Biochemist: The binder covers a patch of strands and loops on bacterial translation initiation factor IF-1, where hydrophobic side chains lie among acidic ones.

The target sequence is: MRKPRRSSGGGSRGKGRPPREREERAPKEDVIEIDGVVAETLPNAMFRVEIEGGHKVLAHISGKMRMNFIRILPGDAVKVELSPYDLTRGRITSRYK

The starting minibinder, 94 residues long, is: NGIEKRNKEEVKEIIEILSISFRSKWDVMDKKELKRYLKRNLKILFRRLKKKGLDLKKYEKFAAKVVREELPDPEIRKGFLEVLKQAREEVANE

Computed backbone of the complex, before any changes:
Amino acid sequence: MRKPRRSSGGGSRGKGRPPREREERAPKEDVIEIDGVVAETLPNAMFRVEIEGGHKVLAHISGKMRMNFIRILPGDAVKVELSPYDLTRGRITSRYK
Amino acid sequence: NGIEKRNKEEVKEIIEILSISFRSKWDVMDKKELKRYLKRNLKILFRRLKKKGLDLKKYEKFAAKVVREELPDPEIRKGFLEVLKQAREEVANE
Repeated sequence: MRKPRRSSGGGSRGKGRPPREREERAPKEDVIEIDGVVAETLPNAMFRVEIEGGHKVLAHISGKMRMNFIRILPGDAVKVELSPYDLTRGRITSRYK
Repeated sequence: NGIEKRNKEEVKEIIEILSISFRSKWDVMDKKELKRYLKRNLKILFRRLKKKGLDLKKYEKFAAKVVREELPDPEIRKGFLEVLKQAREEVANE
């Protein structure tokens, strides 16, 4: 008889981990859009972007750009969505040209 | 108090960013498109303030002070201030 089947499943509480980042299919209406220039690439598909005005933000590429294999390099002009709750972080939603 | 100071610092930072963006695009972008782009972003700011229950006219006055400090060119400044007022009015009527 197969006895090792456990009803408790996995043994993890599952709730103690940080929430996963969900990919957004469309920009939310409550995000600020601003242009910037990629200053450097960082690990884990992150980028430091200098937005207009000299501020630097930590940005990830959108899921849509990942799915289309868009490559982001230092010097690229990009559009960034900023959260009004945290202006140090953003999401790159397009590369100009 | 500390909450109001934090709210004003957030508004100031957003307005400074938008002012620099507006100035940088003034000579290279269609003025109607530029003002529409600015209004979209300013309405996001005002919706955030409205959700917090904050006085939109008070924060428009504060934002206008920041704009006057950031935009020395009177034509560019006037353009921004007109859109700032329009954005506040439109959000107030939503």

How do they meet?

Structural biologist: Binder helix 1 runs from target P84 and L87, across I34 and I51, to D35 and E52. Helix 2 follows target residues E29 to E33 and reaches P84 and Y85. All structures and outcomes here are computed predictions, with no laboratory measurement behind them.

Biochemist: Does Y37W, in helix 2, reduce the binder's affinity for the target?

Structural biologist: No, predicted affinity stays about the same. Binder Y37 rests against target E33 and hydrogen bonds to its backbone. Tryptophan keeps that bond but loses the packing, which suggests the packing matters little. The starting design remains the current lead.

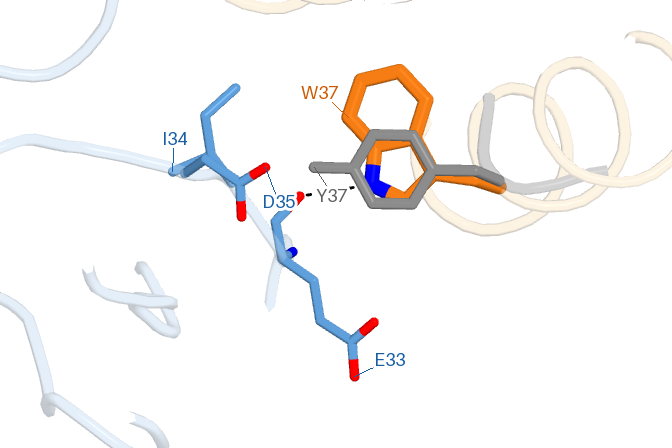
Y37W beside target E33, I34 and D35, with the old side chain gray, the new one orange and target residues blue. In every panel, a dashed line is a polar contact in that particular model; the text goes by what most predictions agree on, which may be fewer bonds.

Biochemist: Does E13D+R40L reduce binding?

Structural biologist: Yes, predicted binding falls. In helix 1, E13 lies against target L87. In helix 2, R40 forms a salt bridge with target E33 and a hydrogen bond to the V31 backbone. Aspartate has less reach, and leucine's side chain can make neither polar contact. The variant has no reliable pose, and either substitution could be responsible.

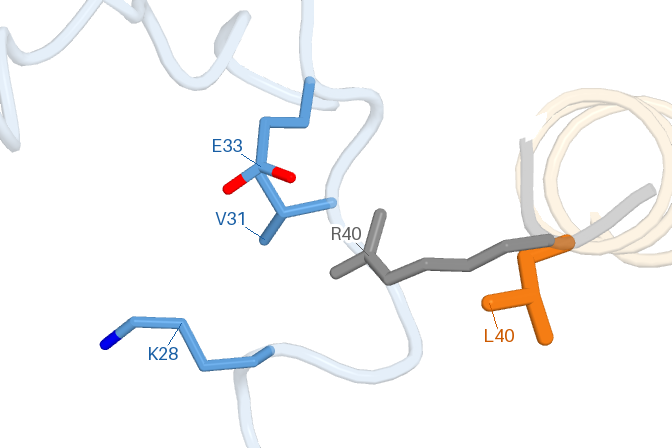
R40L near target K28, V31 and E33.

Biochemist: Up, down or flat: how does I17V affect binding?

Structural biologist: Down, in the prediction. I17, in helix 1, sits on the target's strand residues I34 and I51. Valine is one carbon smaller and may cover that hydrophobic patch less fully, though the variant's placement is uncertain.

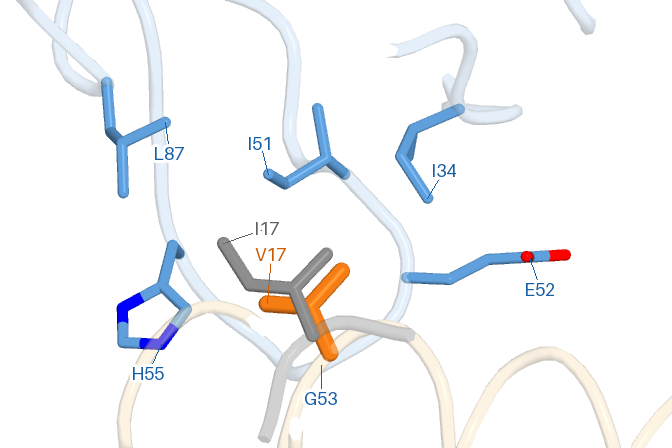
I17V among target I34, I51, H55 and L87.

Biochemist: Does S21H lower the affinity?

Structural biologist: Yes, it is predicted to. The small S21 of helix 1 fits against target E52 and hydrogen bonds to it. No dependable complex emerges with histidine, whose ring may be too bulky for that close approach.

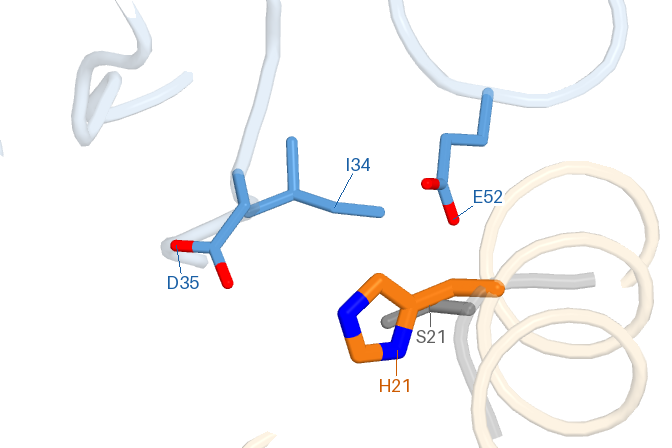
S21H beside target I34, D35 and E52.

Biochemist: Does R40E reduce binding to the target?

Structural biologist: Yes, modelled binding drops sharply. A negative charge replaces the arginine that pairs with target E33. The new contacts are unresolved, but repulsion between the two glutamates is a reasonable inference.

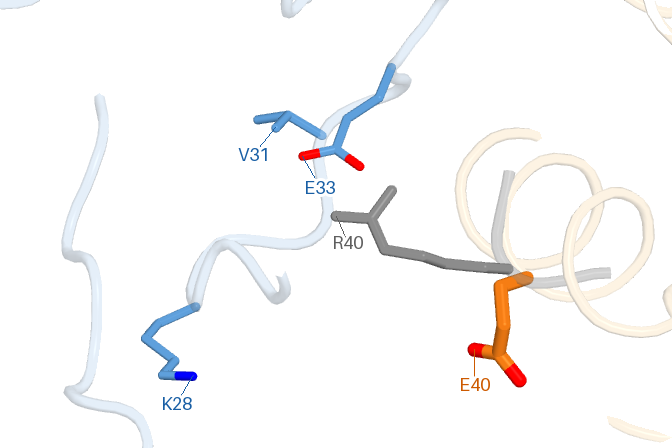
R40E with target K28, V31 and E33.

Biochemist: Up, down or flat for K25E?

Structural biologist: Far down, as computed. K25, in helix 1, makes salt bridges with target D35 and E52. Glutamate would turn that attraction into repulsion, which may be why the variant finds no convincing position on the target.

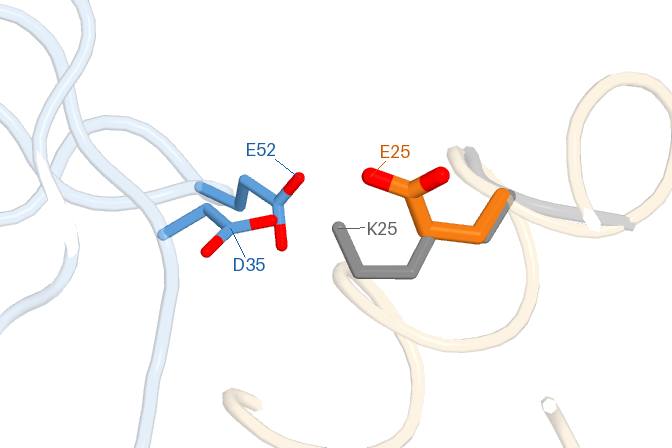
K25E near target D35 and E52, with the variant laid onto the earlier design's pose.

Biochemist: Does I20Q+R48P cost any affinity?

Structural biologist: No, predicted affinity is roughly unchanged. In helix 1, I20 touches target E52 and G53, while glutamine keeps only G53. In helix 2, R48 lies against target P84 and Y85, while proline just grazes Y85. Proline also tends to disturb helices, so the tolerance is unexplained. Neither substitution is kept.

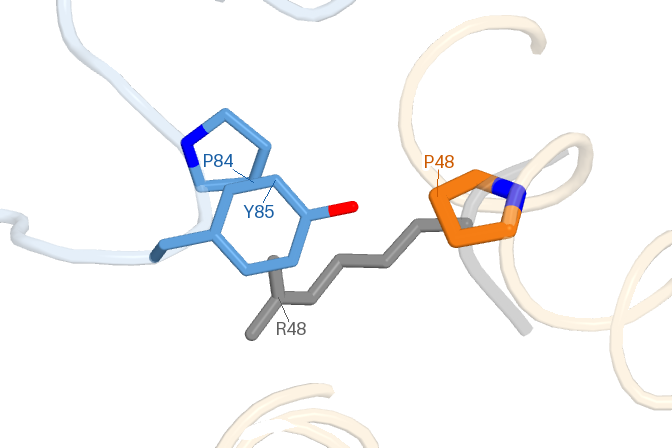
R48P beside target P84 and Y85.

Biochemist: Does R40V reduce binding?

Structural biologist: Yes, expected binding is weaker, and the pose is uncertain. Valine cannot reproduce arginine's bonds to target E33 and V31. It also branches close to the backbone, which suits helices poorly, so either effect could contribute.

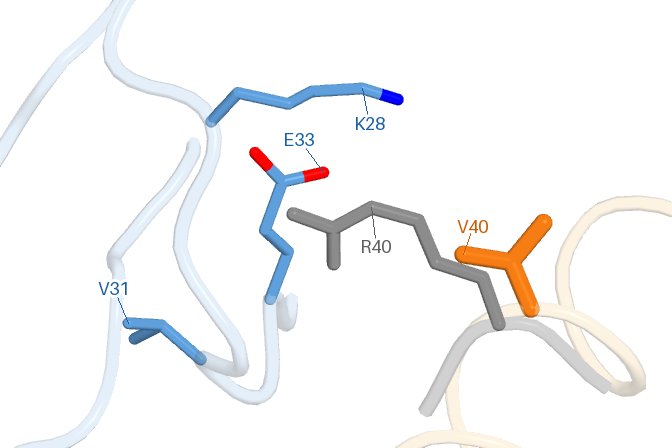
R40V near target K28, V31 and E33.

Biochemist: Which way does binding go with I44Y+R48Y?

Structural biologist: Steeply down, by prediction. Binder I44, in helix 2, nestles against target E29, D30, V31 and I32, and binder R48 meets P84 and Y85. Two large rings may crowd this face, but without a trustworthy pose or separate variants, neither can be singled out.

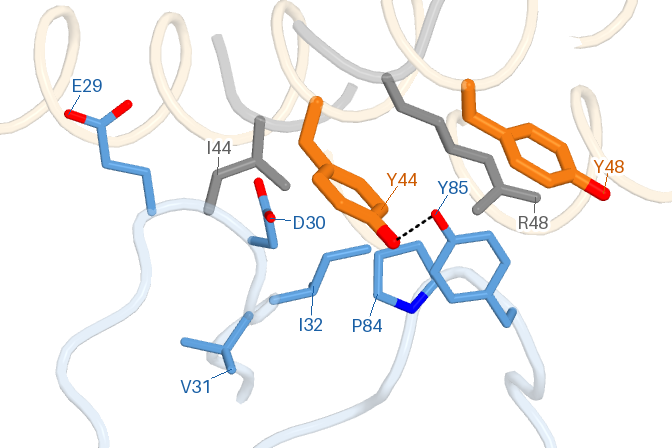
I44Y+R48Y with target E29 to I32, P84 and Y85.

Biochemist: Does I17F+Y37M reduce affinity?

Structural biologist: Yes, predicted affinity is much lower. Phenylalanine may fit poorly where isoleucine meets target I34 and I51, and methionine's side chain cannot donate tyrosine's hydrogen bond to target E33. The complex is too uncertain to show which matters more.

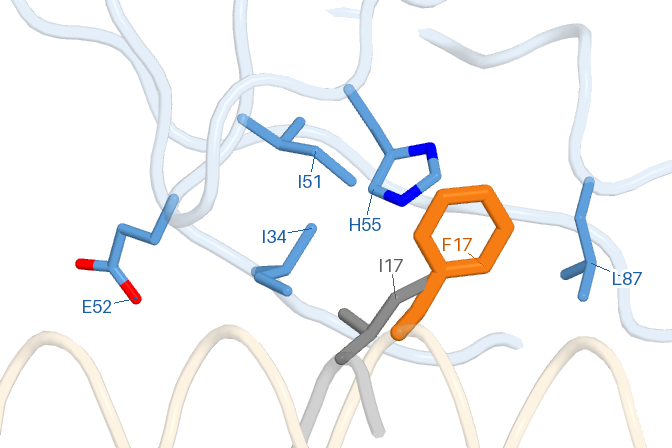
I17F among target I34, I51, H55 and L87.

Biochemist: Does R40G+R48M reduce binding?

Structural biologist: No, it increases predicted binding, and this variant becomes the current lead. Glycine gives up arginine's contacts with target V31 and E33, so those are dispensable in this setting. Methionine keeps the packing on target P84 and Y85, and binder I44 now reaches P84 too. A flexible hydrophobic chain plausibly suits those rings, but the gain belongs to the pair of substitutions.

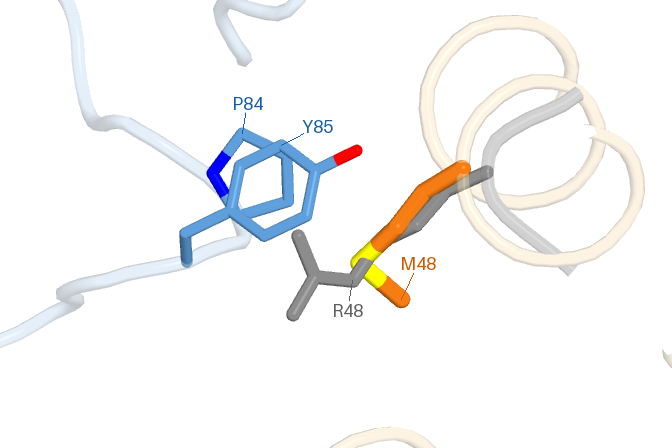
R48M against target P84 and Y85.

Biochemist: Up, down or flat when the current lead takes M48L?

Structural biologist: Down by a wide margin in the prediction. Binder M48 lies along target P84 and Y85, whereas the leucine variant cannot be placed reliably. Both residues are hydrophobic, so leucine's shorter, branched shape may be the difficulty.

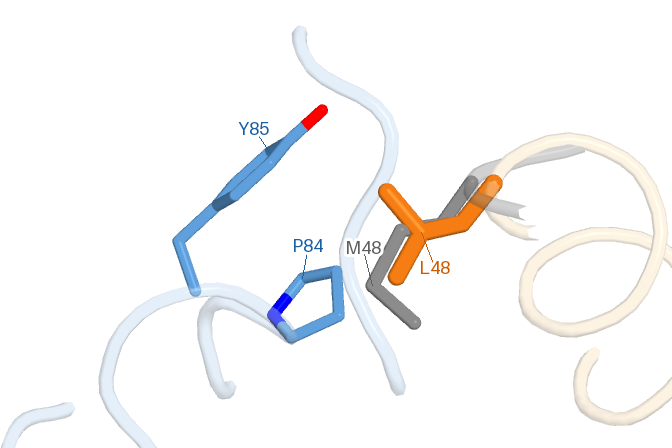
M48L beside target P84 and Y85.

Biochemist: Does E10R reduce the binder's affinity?

Structural biologist: No, it raises predicted affinity greatly. E10, in helix 1, has no lasting contact with the target. Arginine hydrogen bonds to the backbone of target P84 and Y85 and leans on L87, while binder K52 gains contact with Y85. Arginine's length and hydrogen bond donors appear well suited to this loop. E10R joins R40G+R48M in the current lead.

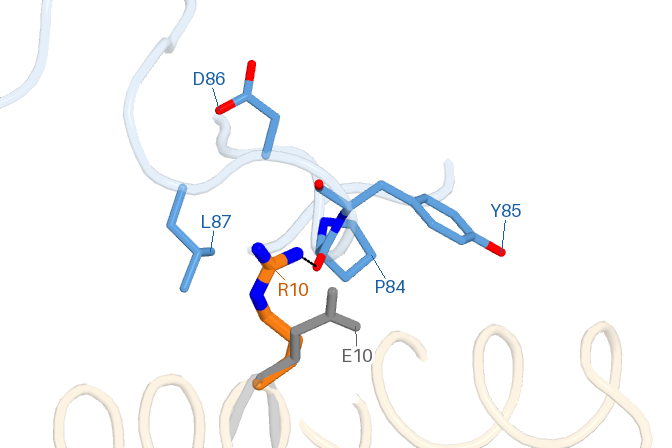
E10R at the target loop of P84, Y85, D86 and L87.

Biochemist: With binder R10 in place, does M48L reduce binding?

Structural biologist: Yes, computed binding again falls a long way, and this time the contacts can be read. Leucine retains target Y85 but loses P84, and binder K52 also comes away from Y85. That supports the inference that methionine's shape fits this loop better, and M48 stays.

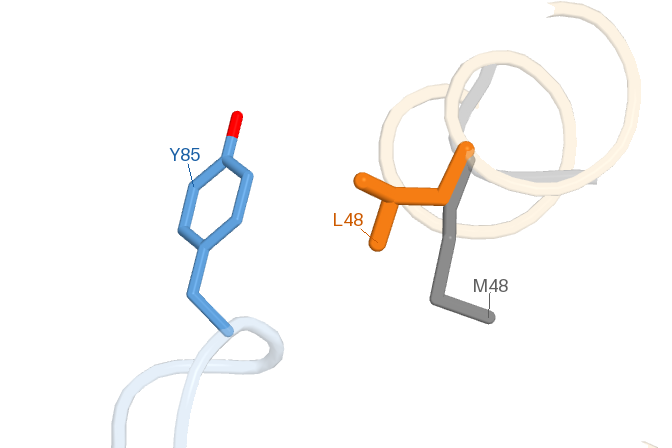
M48L beside target Y85, with the old binder laid onto the new pose.

Biochemist: Up, down or flat for I14F+L18E?

Structural biologist: Far down, as modelled, with no credible pose. In helix 1, I14 fits among target I32, P84 and L87, and L18 brushes I32. Phenylalanine could overfill the first site, while glutamate puts a charge near hydrophobic surface and might unsettle the binder's fold. Their effects cannot be separated.

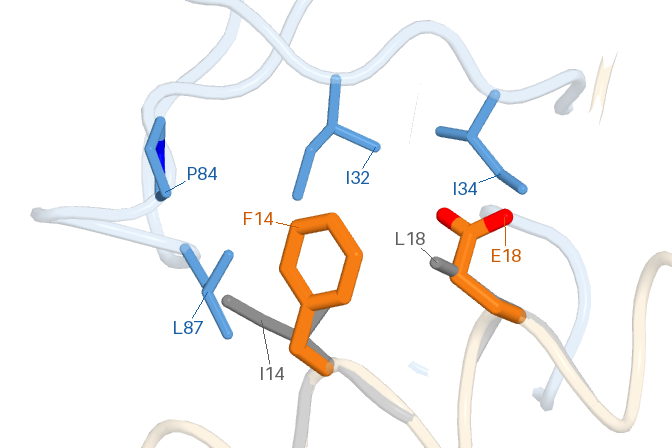
I14F+L18E near target I32, I34, P84 and L87, with the variant laid onto the earlier design's pose.

Biochemist: Does I20A lower affinity?

Structural biologist: No, it leaves predicted affinity about where it is. In the current lead, I20 rests on target G53, and alanine only skims E52 and G53. A large side chain seems unnecessary here. The current lead is unchanged.

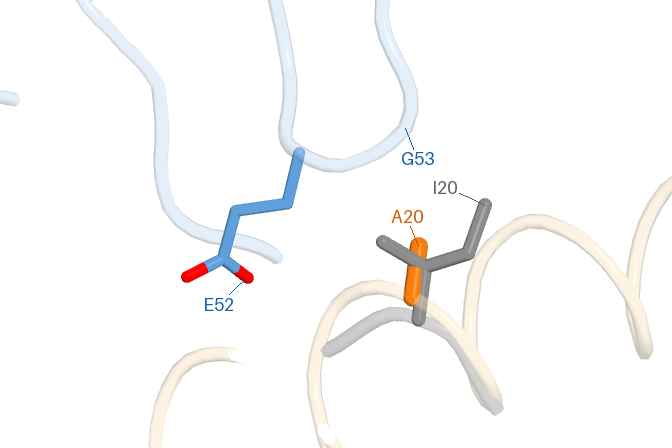
I20A near target E52 and G53.

Biochemist: Does I20A+I44V reduce binding?

Structural biologist: No, predicted binding improves, and both substitutions enter the current lead. Alanine again makes only glancing contact, while valine touches the same target residues as isoleucine: D30, V31, I32 and P84. Since I20A alone is neutral, I44V probably supplies the gain, at least alongside alanine. The smaller side chain may sit more comfortably, but the contacts do not explain the difference.

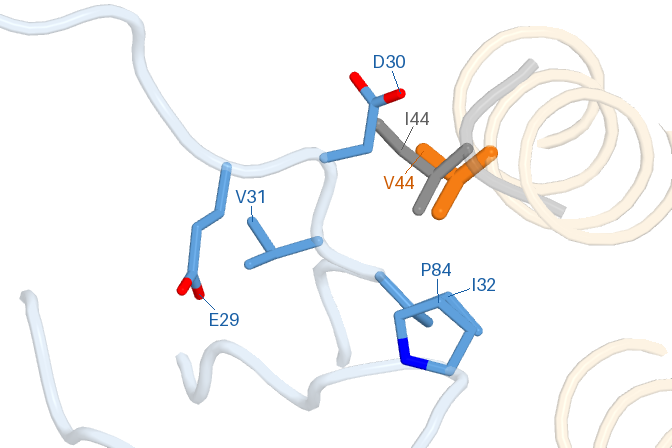
I44V against target E29 to I32 and P84.

Biochemist: Which way does R10I+V44Y move binding?

Structural biologist: Sharply down, in the prediction. Isoleucine cannot make arginine's hydrogen bonds to target P84 and Y85, and tyrosine may be too large for valine's place against target D30 to I32 and P84. The resulting arrangement is uncertain, and either substitution could account for the loss.

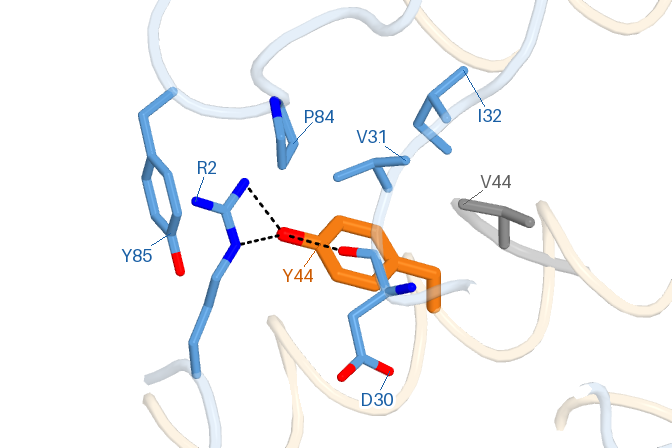
V44Y among target D30, V31, I32, P84 and Y85.

Biochemist: Does E16W reduce affinity?

Structural biologist: No, expected affinity holds about level. E16, in helix 1, only just reaches target H55, and tryptophan makes no consistent contact. The position seems to lie at the margin of the interface, and the substitution is not carried forward.

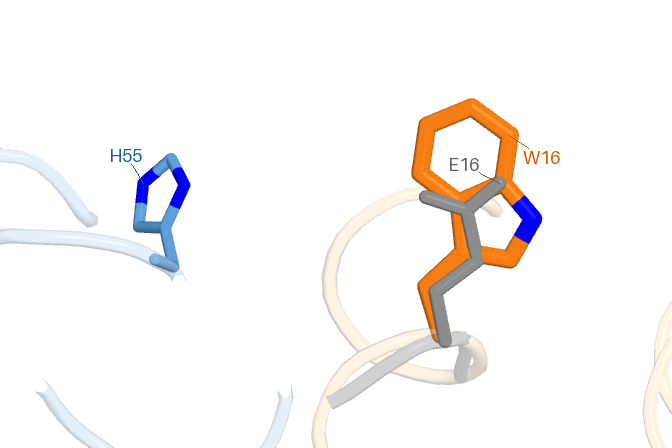
E16W near target H55.

Biochemist: Which design ranks highest overall?

Structural biologist: The one carrying E10R+I20A+R40G+I44V+R48M. Its predicted binding is far better than that of the starting design, and its interface is modelled with confidence.

Its sequence is: NGIEKRNKERVKEIIEILSASFRSKWDVMDKKELKRYLKGNLKVLFRMLKKKGLDLKKYEKFAAKVVREELPDPEIRKGFLEVLKQAREEVANE

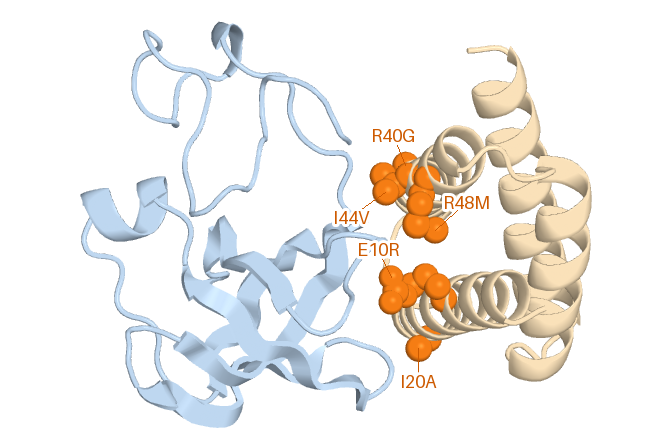
The whole final complex, with the target pale blue, the binder pale orange and the side chains that differ from the start as orange spheres.

Biochemist: So what does this target want from a binder?

Structural biologist: The predictions favor a close hold on the target loop from P84 to L87, with arginine at binder position 10 bonding to its backbone and methionine at 48 lying against P84 and Y85. They also favor moderately sized aliphatic residues over the hydrophobic patch: isoleucine at binder positions 14 and 17, and valine at 44.

Around that patch, the favored binder answers the target's acids with positive charges and small polar groups. Its K25 pairs with target D35 and E52, and its S21 and S24 hydrogen bond to E52. Its R47 and K51 pair with target D30, though no variant tests them. Binder Y37 and N41 bond to the backbone of target E33, and tryptophan serves about as well at 37. Binder positions 16 and 20 tolerate the substitutions tried.

Biochemist: And what should a binder avoid?

Structural biologist: The predictions disfavor glutamate at 25 or 40, where it faces target acids, as well as histidine at 21, valine at 17 and leucine at 48. Position 40 does poorly with valine, yet accepts glycine alongside M48. Aromatic rings at 14, 17, 44 and 48 appear only in paired substitutions, so the evidence against each is indirect, but all those variants are predicted to bind far more weakly.